# Refining a helical minibinder against a DUF1311 protein

Target, a DUF1311 domain-containing protein from Burkholderiaceae: MRHINFLLSSLCLAVSGSACAATAYSGEFDYMQFQPSATYFSGHTDTEIAHLCKTGEHASNEDLTQCSHREFERVSAQLARKLKAVQSQIERNDKALKDNHAEPLAMPYFAKSDAAWVQYRDSQCYAETYMLGEASERYINFWQCMTSVTRTRIRELDTVLRN

Starting minibinder, 90 residues: MLTNEELKKILDKLAEKLKEIVEEVIGQKDIEETEQFIQYLMKIIRAVAQLPKKHKDVASEFMKKLAVMIMQLRSALDDIEEELDDDDDN

Predicted structure:
Amino acid sequence: MRHINFLLSSLCLAVSGSACAATAYSGEFDYMQFQPSATYFSGHTDTEIAHLCKTGEHASNEDLTQCSHREFERVSAQLARKLKAVQSQIERNDKALKDNHAEPLAMPYFAKSDAAWVQYRDSQCYAETYMLGEASERYINFWQCMTSVTRTRIRELDTVLRN
Amino acid sequence: MLTNEELKKILDKLAEKLKEIVEEVIGQKDIEETEQFIQYLMKIIRAVAQLPKKHKDVASEFMKKLAVMIMQLRSALDDIEEELDDDDDN
């Protein structure tokens, strides 16, 4: 019985350095190694890209991957602006606390919250993506997940700003 | 045993029905309902991704169609949020 497992391990090792273990749609990936979507769409206008991504007409898997990646880049920029606004509000509040000798300050805890949220987003979206197995759509779904979680966070931060 | 042609016929009919629902959801201009339907489409994609390898090409075609529907729903979210931002924040 244990010899079957060794056979499978030996087969993979015997073909390591070949395509057996390295397909474009298998294994772990680091999303930070993706180039900006603008590099992929070089030579196209924003109108052409928006039409391709909205209609999907004649789109390849890579086109749709980069459409989803581009959307995440857009909402990520929105989040960065919201975070700056929230941080400015917290800084003003913490200044008032310092002036009254009040503790604790809020900024260290907001920073921890943001770091934890980033880890949550990345882990959740890797998990949802890896549930697809070796589907050729794994990267499309990864960026769609990243977009969804980020949009939810932006709305949460809007609540903080409105207080 | 389900053939690729039989599966393609089933999935094409399902995609047509989902596209009609997408149009209805877009017309309602409701952020929460739109987000919930996006999550529903993503669940369908995950279920279809588990089909046997002999069906992978038919499954991939269907999953691409749903990915485009998700992109259309996200474009609709942008339009709703743009309308809300037209209210002056000052």

The site was mostly helical. Binder helix 2 lay against target E128, M131, L132, Q144, C145 and R155. Binder helix 3 ran from target E137, past L64, C67 and Q144, to a charged patch of target E71, R74, R151 and R155. All structures and rankings were computed predictions, and nothing was measured at the bench.

Each variant was made from the best design so far, the incumbent, and compared with it. Replacements always refer to the binder.

## Helix 3 and the charged patch

The first variant combined D78S and E82D, and it ranked higher than the start. Binder D78 had formed salt bridges with target R74 and R151, but had also sat near the negative charge of target E71. Serine only grazed target R74, and binder position 82 had no lasting contact in either form. Relief of the acid-to-acid repulsion may have outweighed the lost bridges, although neither replacement was tested alone. Both were carried forward.

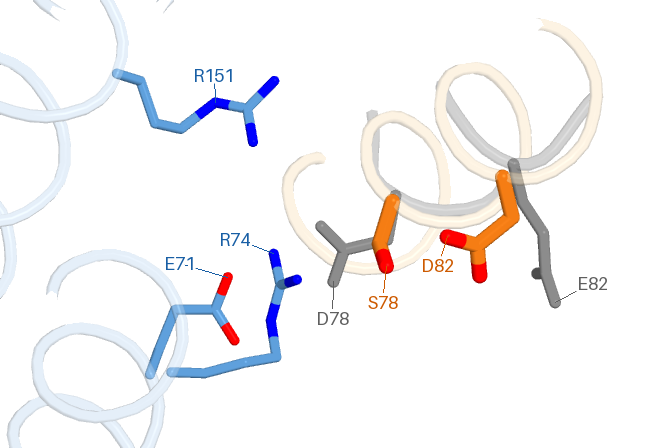
D78S and E82D near target E71, R74 and R151, with old side chains in gray, new ones in orange and target residues in blue. The close-ups each come from a single predicted structure, whose polar contacts are dashed; only those that persist from model to model count as bonds in the text.

R74Y with L77R ranked lower, so the incumbent stayed. Tyrosine kept the hydrogen bond from binder position 74 to the backbone of target Q144 and rested against target E71, T147 and R151, but gave up the bond to target S148. Arginine at 77 still touched target R151, as leucine had, while bringing a positive charge close to both R151 and R155. Binder E35 also lost its salt bridge to target R151. Repulsion and aromatic bulk were both plausible costs.

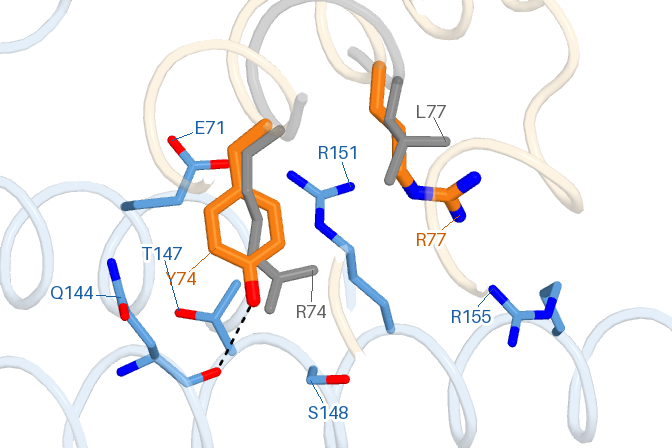
R74Y and L77R with target E71, Q144, S148, R151 and R155.

## The nonpolar contacts of helices 2 and 3

V68Y ranked far lower and was dropped. Binder V68 had nestled against target G56 and L64. With tyrosine, the binder could not be placed reliably, so there were no new contacts to interpret. The ring was probably too large for the space that valine occupied.

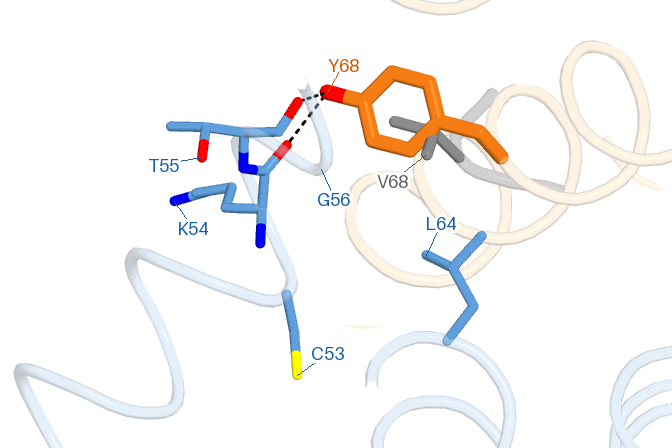
V68Y beside target T55, G56 and L64.

The A49E variant also ranked far below the incumbent and was discarded. The methyl group of binder A49 had lain against target L132, whereas the glutamate variant yielded no trustworthy arrangement of the complex. A longer, charged side chain presumably fitted poorly against that nonpolar surface.

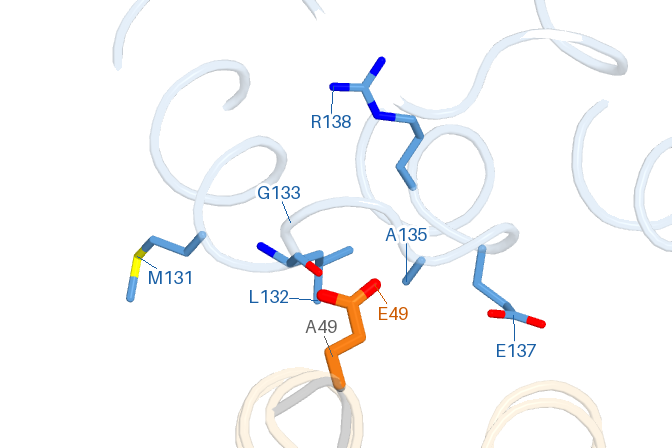
A49E, overlaid on the incumbent's pose, with target M131, L132 and E137.

Pairing M42H with S78D gave a lower rank, and neither was kept. Binder M42 had packed against target Q144 and C145, and histidine exchanged this for a hydrogen bond to target N141. Aspartate at 78 recovered its salt bridges to target R74 and R151, along with its closeness to target E71. Binder R74 meanwhile lost its bond to the target Q144 backbone. The cost could have come from poorer packing, renewed repulsion or both.

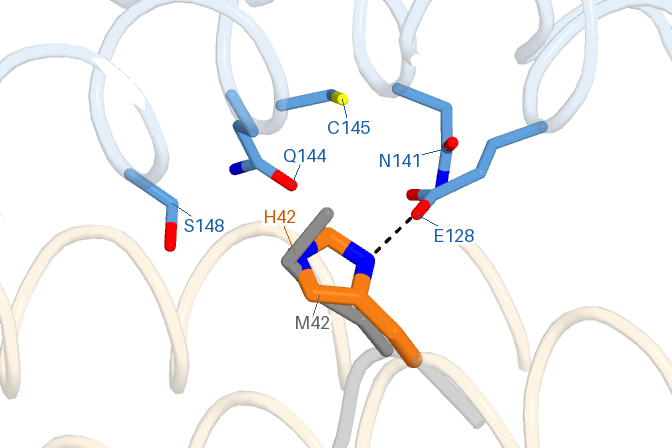
M42H among target N141, Q144 and C145.

## The target's Q144 helix and the interface rim

R74Q ranked far higher and became the incumbent. Binder R74 had hydrogen-bonded to target S148 and the Q144 backbone, but held its positive charge next to target R151. Glutamine kept the Q144 bond, packed against target Q144 and T147, and bonded to target R151 through its own backbone. Nearby, binder S78 gained hydrogen bonds to target E71 and R151. A shorter, neutral side chain likely removed the repulsion while preserving the useful polar contact.

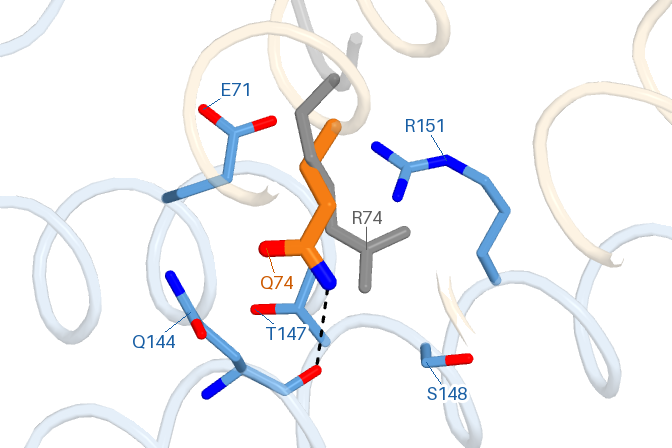
R74Q with target E71, Q144, T147, S148 and R151.

D85E left the rank about unchanged and was not adopted. Binder D85 had made a salt bridge with target K82, while glutamate found no consistent partner. That bridge near the binder's end apparently contributed little.

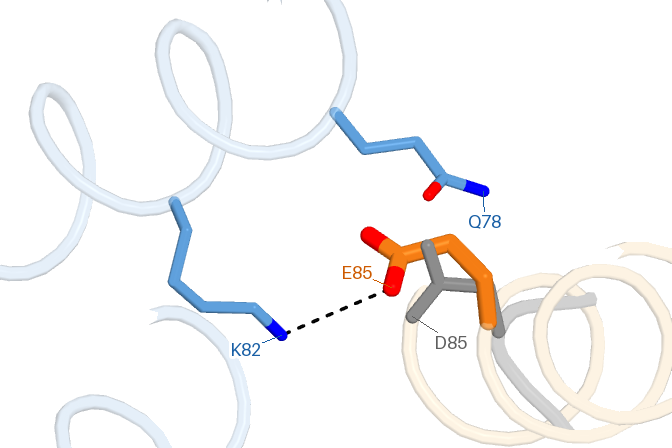
D85E near target Q78 and K82.

With R46I, the design ranked about level with the incumbent, and arginine stayed. Isoleucine lost the salt bridge to target E128 but still covered target M131 and L132. This suggested that the charge at binder position 46 was dispensable.

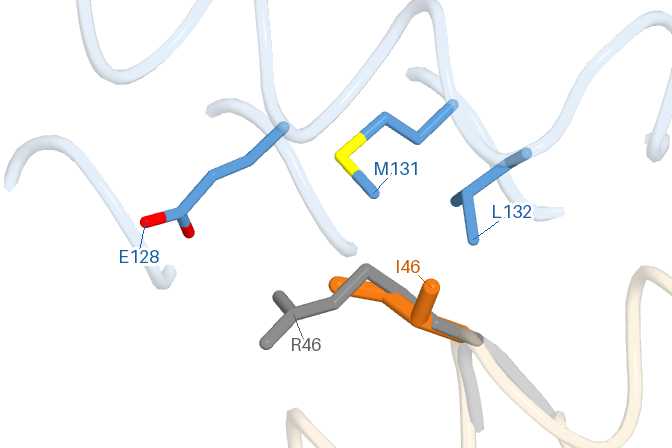
R46I facing target E128, M131 and L132.

A49T made no clear difference to the rank and was set aside. Threonine touched target L132 as alanine had, so the position evidently tolerated a modestly larger, uncharged residue. Farther away, binder E81 traded its contacts with target R151 for packing against target Q78.

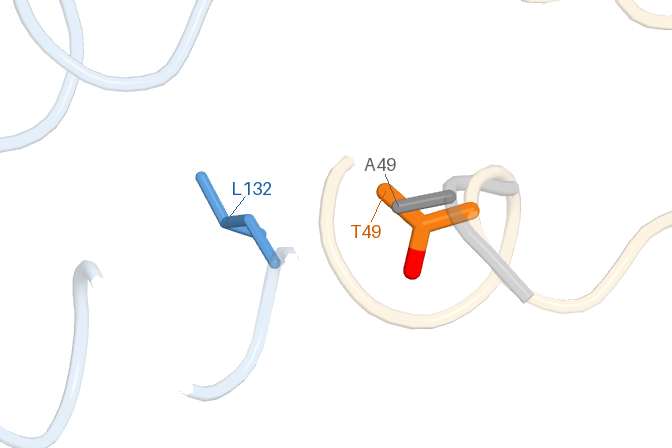
A49T next to target L132.

The I70G replacement ranked lower and was rejected. Binder I70 had leaned on target Q144, which glycine could scarcely reach. Target Q144 also lost its packing with binder M42 and its backbone bond with binder Q74, whose side chain turned to target S148 and R151. Isoleucine seemed to support this cluster, and glycine may also have made the helix less stable.

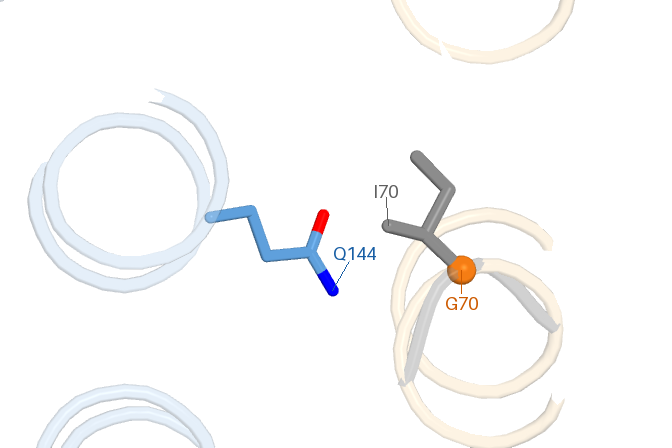
I70G opposite target Q144.

I31V ranked about the same, leaving isoleucine in place. Both side chains packed against target R155, so the extra carbon of isoleucine appeared unnecessary.

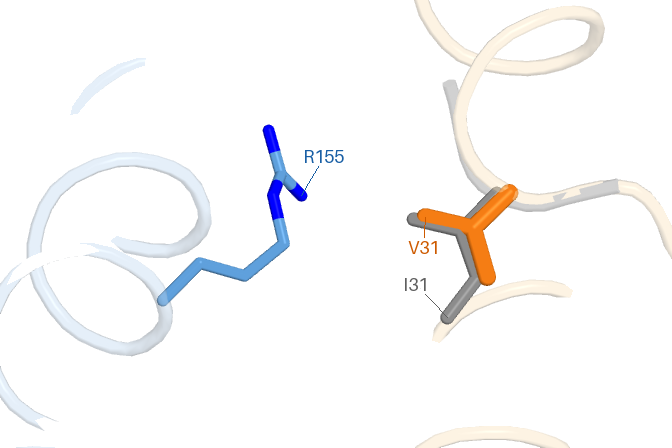
I31V alongside target R155.

The rank held roughly steady with S78N, which was not carried forward. Asparagine reproduced serine's hydrogen bonds to target E71 and R151 and added contact with target R74, while some packing at binder V68 and Q74 fell away. Either small, neutral polar residue seemed to suit this spot between opposite charges.

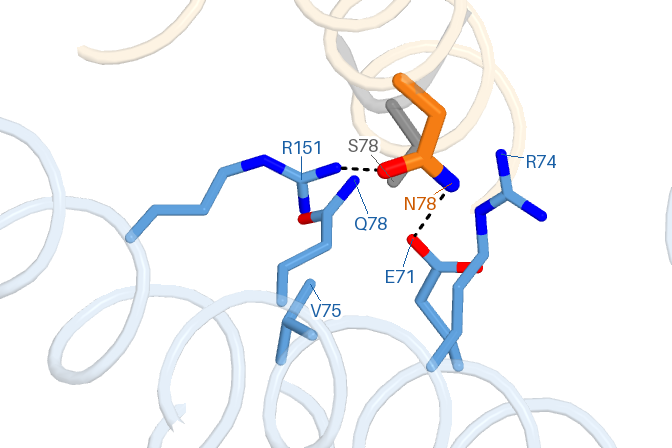
S78N with target E71, R74, Q78 and R151.

Q74Y ranked lower, and glutamine remained. Tyrosine hydrogen-bonded to the target backbone at Q144 and S148 and spread across target E71, Q144, T147 and R151. However, glutamine's backbone bond to target R151 was gone, as were the bonds from binder S78 to target E71 and R151. The ring probably gained its own contacts by crowding a more useful polar network.

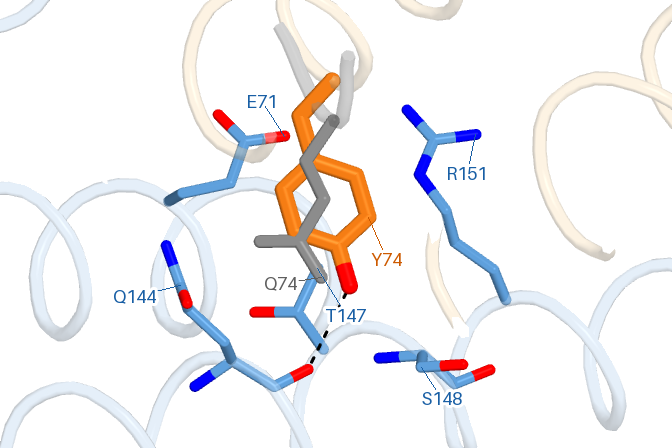
Q74Y among target E71, Q144, T147, S148 and R151.

## The C53 and C67 surface and the flanking contacts

M71W ranked higher and became the new incumbent. Binder M71 had touched target C53, L64 and C67. Tryptophan lay against target C53, K54 and C67 and hydrogen-bonded to the C67 backbone. The binder shifted, bringing its Q72 against target K54 and its S78 against target R74 and Q78, while its E81 left target R151. The indole likely suited this surface by offering both a broad face and a hydrogen-bond donor, which methionine's side chain lacks.

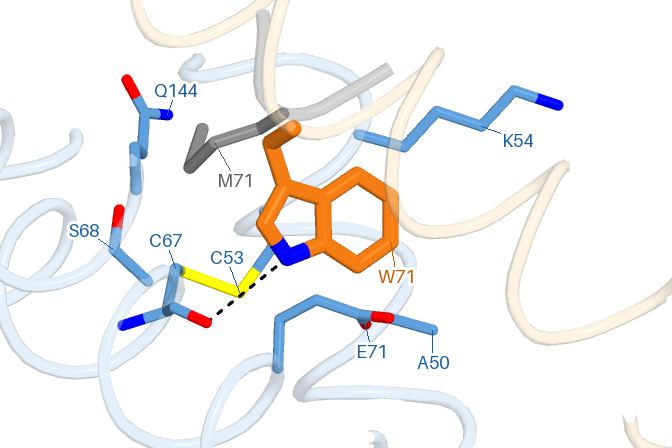
M71W beside target C53, K54 and C67.

Together, A67I and W71M ranked far lower, and both were discarded. Isoleucine kept alanine's backbone bond to target Q144 and added packing against target E137 and I140. Methionine touched target L64 and C67 without tryptophan's hydrogen bond. The binder moved again, and its Q72 and Q74 lost packing against target K54 and Q144, respectively. Undoing M71W probably explained part of the fall, and its size hinted that bulk at position 67 added to the cost.

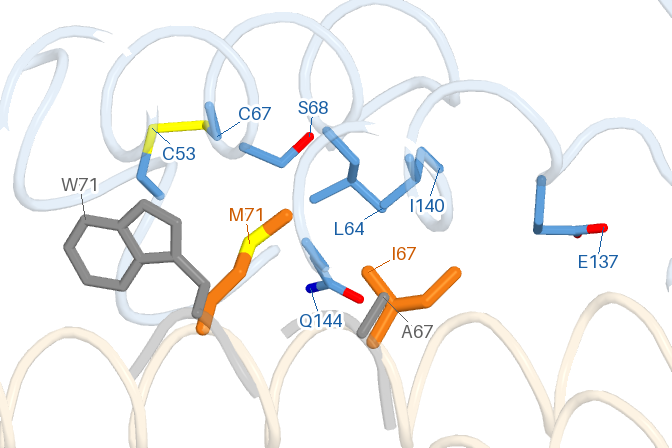
A67I and W71M with target L64, C67, E137, I140 and Q144.

A variant carrying Q74R and E81T ranked far beneath the incumbent and was not kept. Binder Q74 had engaged target Q144, T147 and R151. Binder E81 had touched target Q78 and formed a salt bridge with target K82, though it lay near target D158. No dependable model of the new complex emerged. Given the earlier result for R74Q alone, returning arginine beside target R151 was a likely cause, but the share of E81T remained unknown.

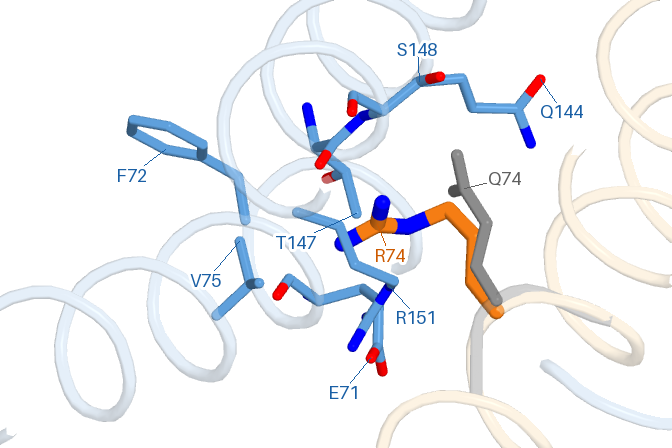
Q74R, overlaid on the incumbent's pose, with target E71, Q144, S148 and R151.

R46F plus D85E ranked about even with the incumbent, which was retained. Phenylalanine kept contact with target M131 but not with E128 or L132, and binder A49 also parted from target L132. Binder D85 had by now bridged target R81 and K82, and glutamate held only R81. Both positions again appeared tolerant.

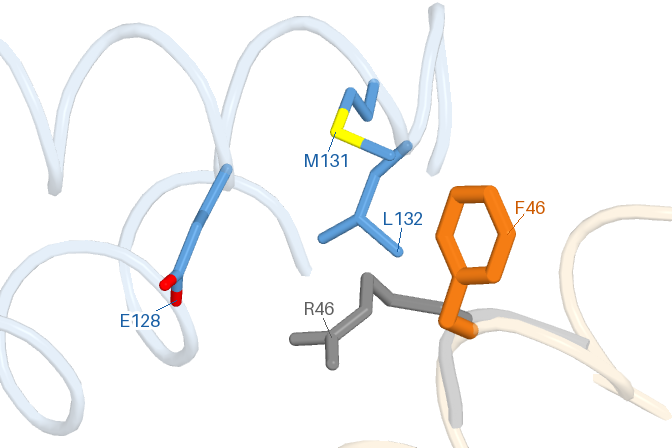
R46F near target E128, M131 and L132.

## The whole interface

The best design was the one produced by M71W, which also carried R74Q, D78S and E82D. It ranked far higher than the start, and its interface was predicted with confidence. Binder D82, at first without a steady partner, now made a salt bridge with target R74 and a hydrogen bond with target Q78.

Final sequence: MLTNEELKKILDKLAEKLKEIVEEVIGQKDIEETEQFIQYLMKIIRAVAQLPKKHKDVASEFMKKLAVMIWQLQSALSDIEDELDDDDDN

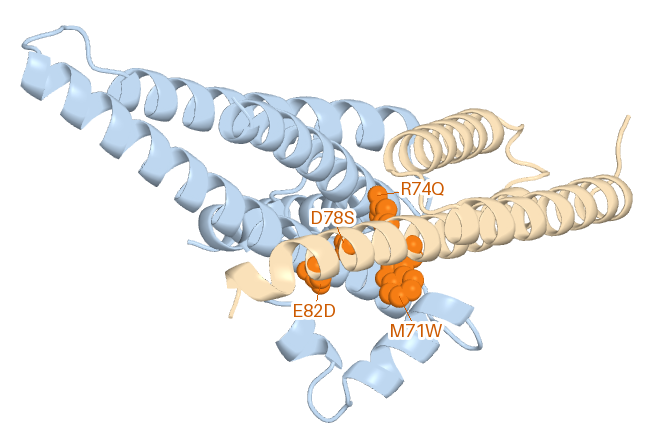
The final complex, with the target in pale blue, the binder in pale orange and side chains that differ from the start as orange spheres.

The predictions favored an interface carried by the middle of binder helix 3. Binder position 74 did best with glutamine, neutral and able to bond to the target Q144 backbone beside R151. Position 71 favored tryptophan against target C53, K54 and C67, and position 70 favored isoleucine over glycine against target Q144. At binder position 78, serine or asparagine linked target E71 and R151. Compact, uncharged residues suited binder positions 49 and 68. The case for keeping binder M42 and A67 rested only on paired replacements, while positions 31, 46 and 85 accepted the alternatives tried.

The clearest things to avoid for predicted binding were arginine or tyrosine at binder position 74, tyrosine at 68, glutamate at 49 and glycine at 70. Arginine at 77 and aspartate at 78 were also suspect, though neither was isolated, because each placed a charge beside a like charge on the target.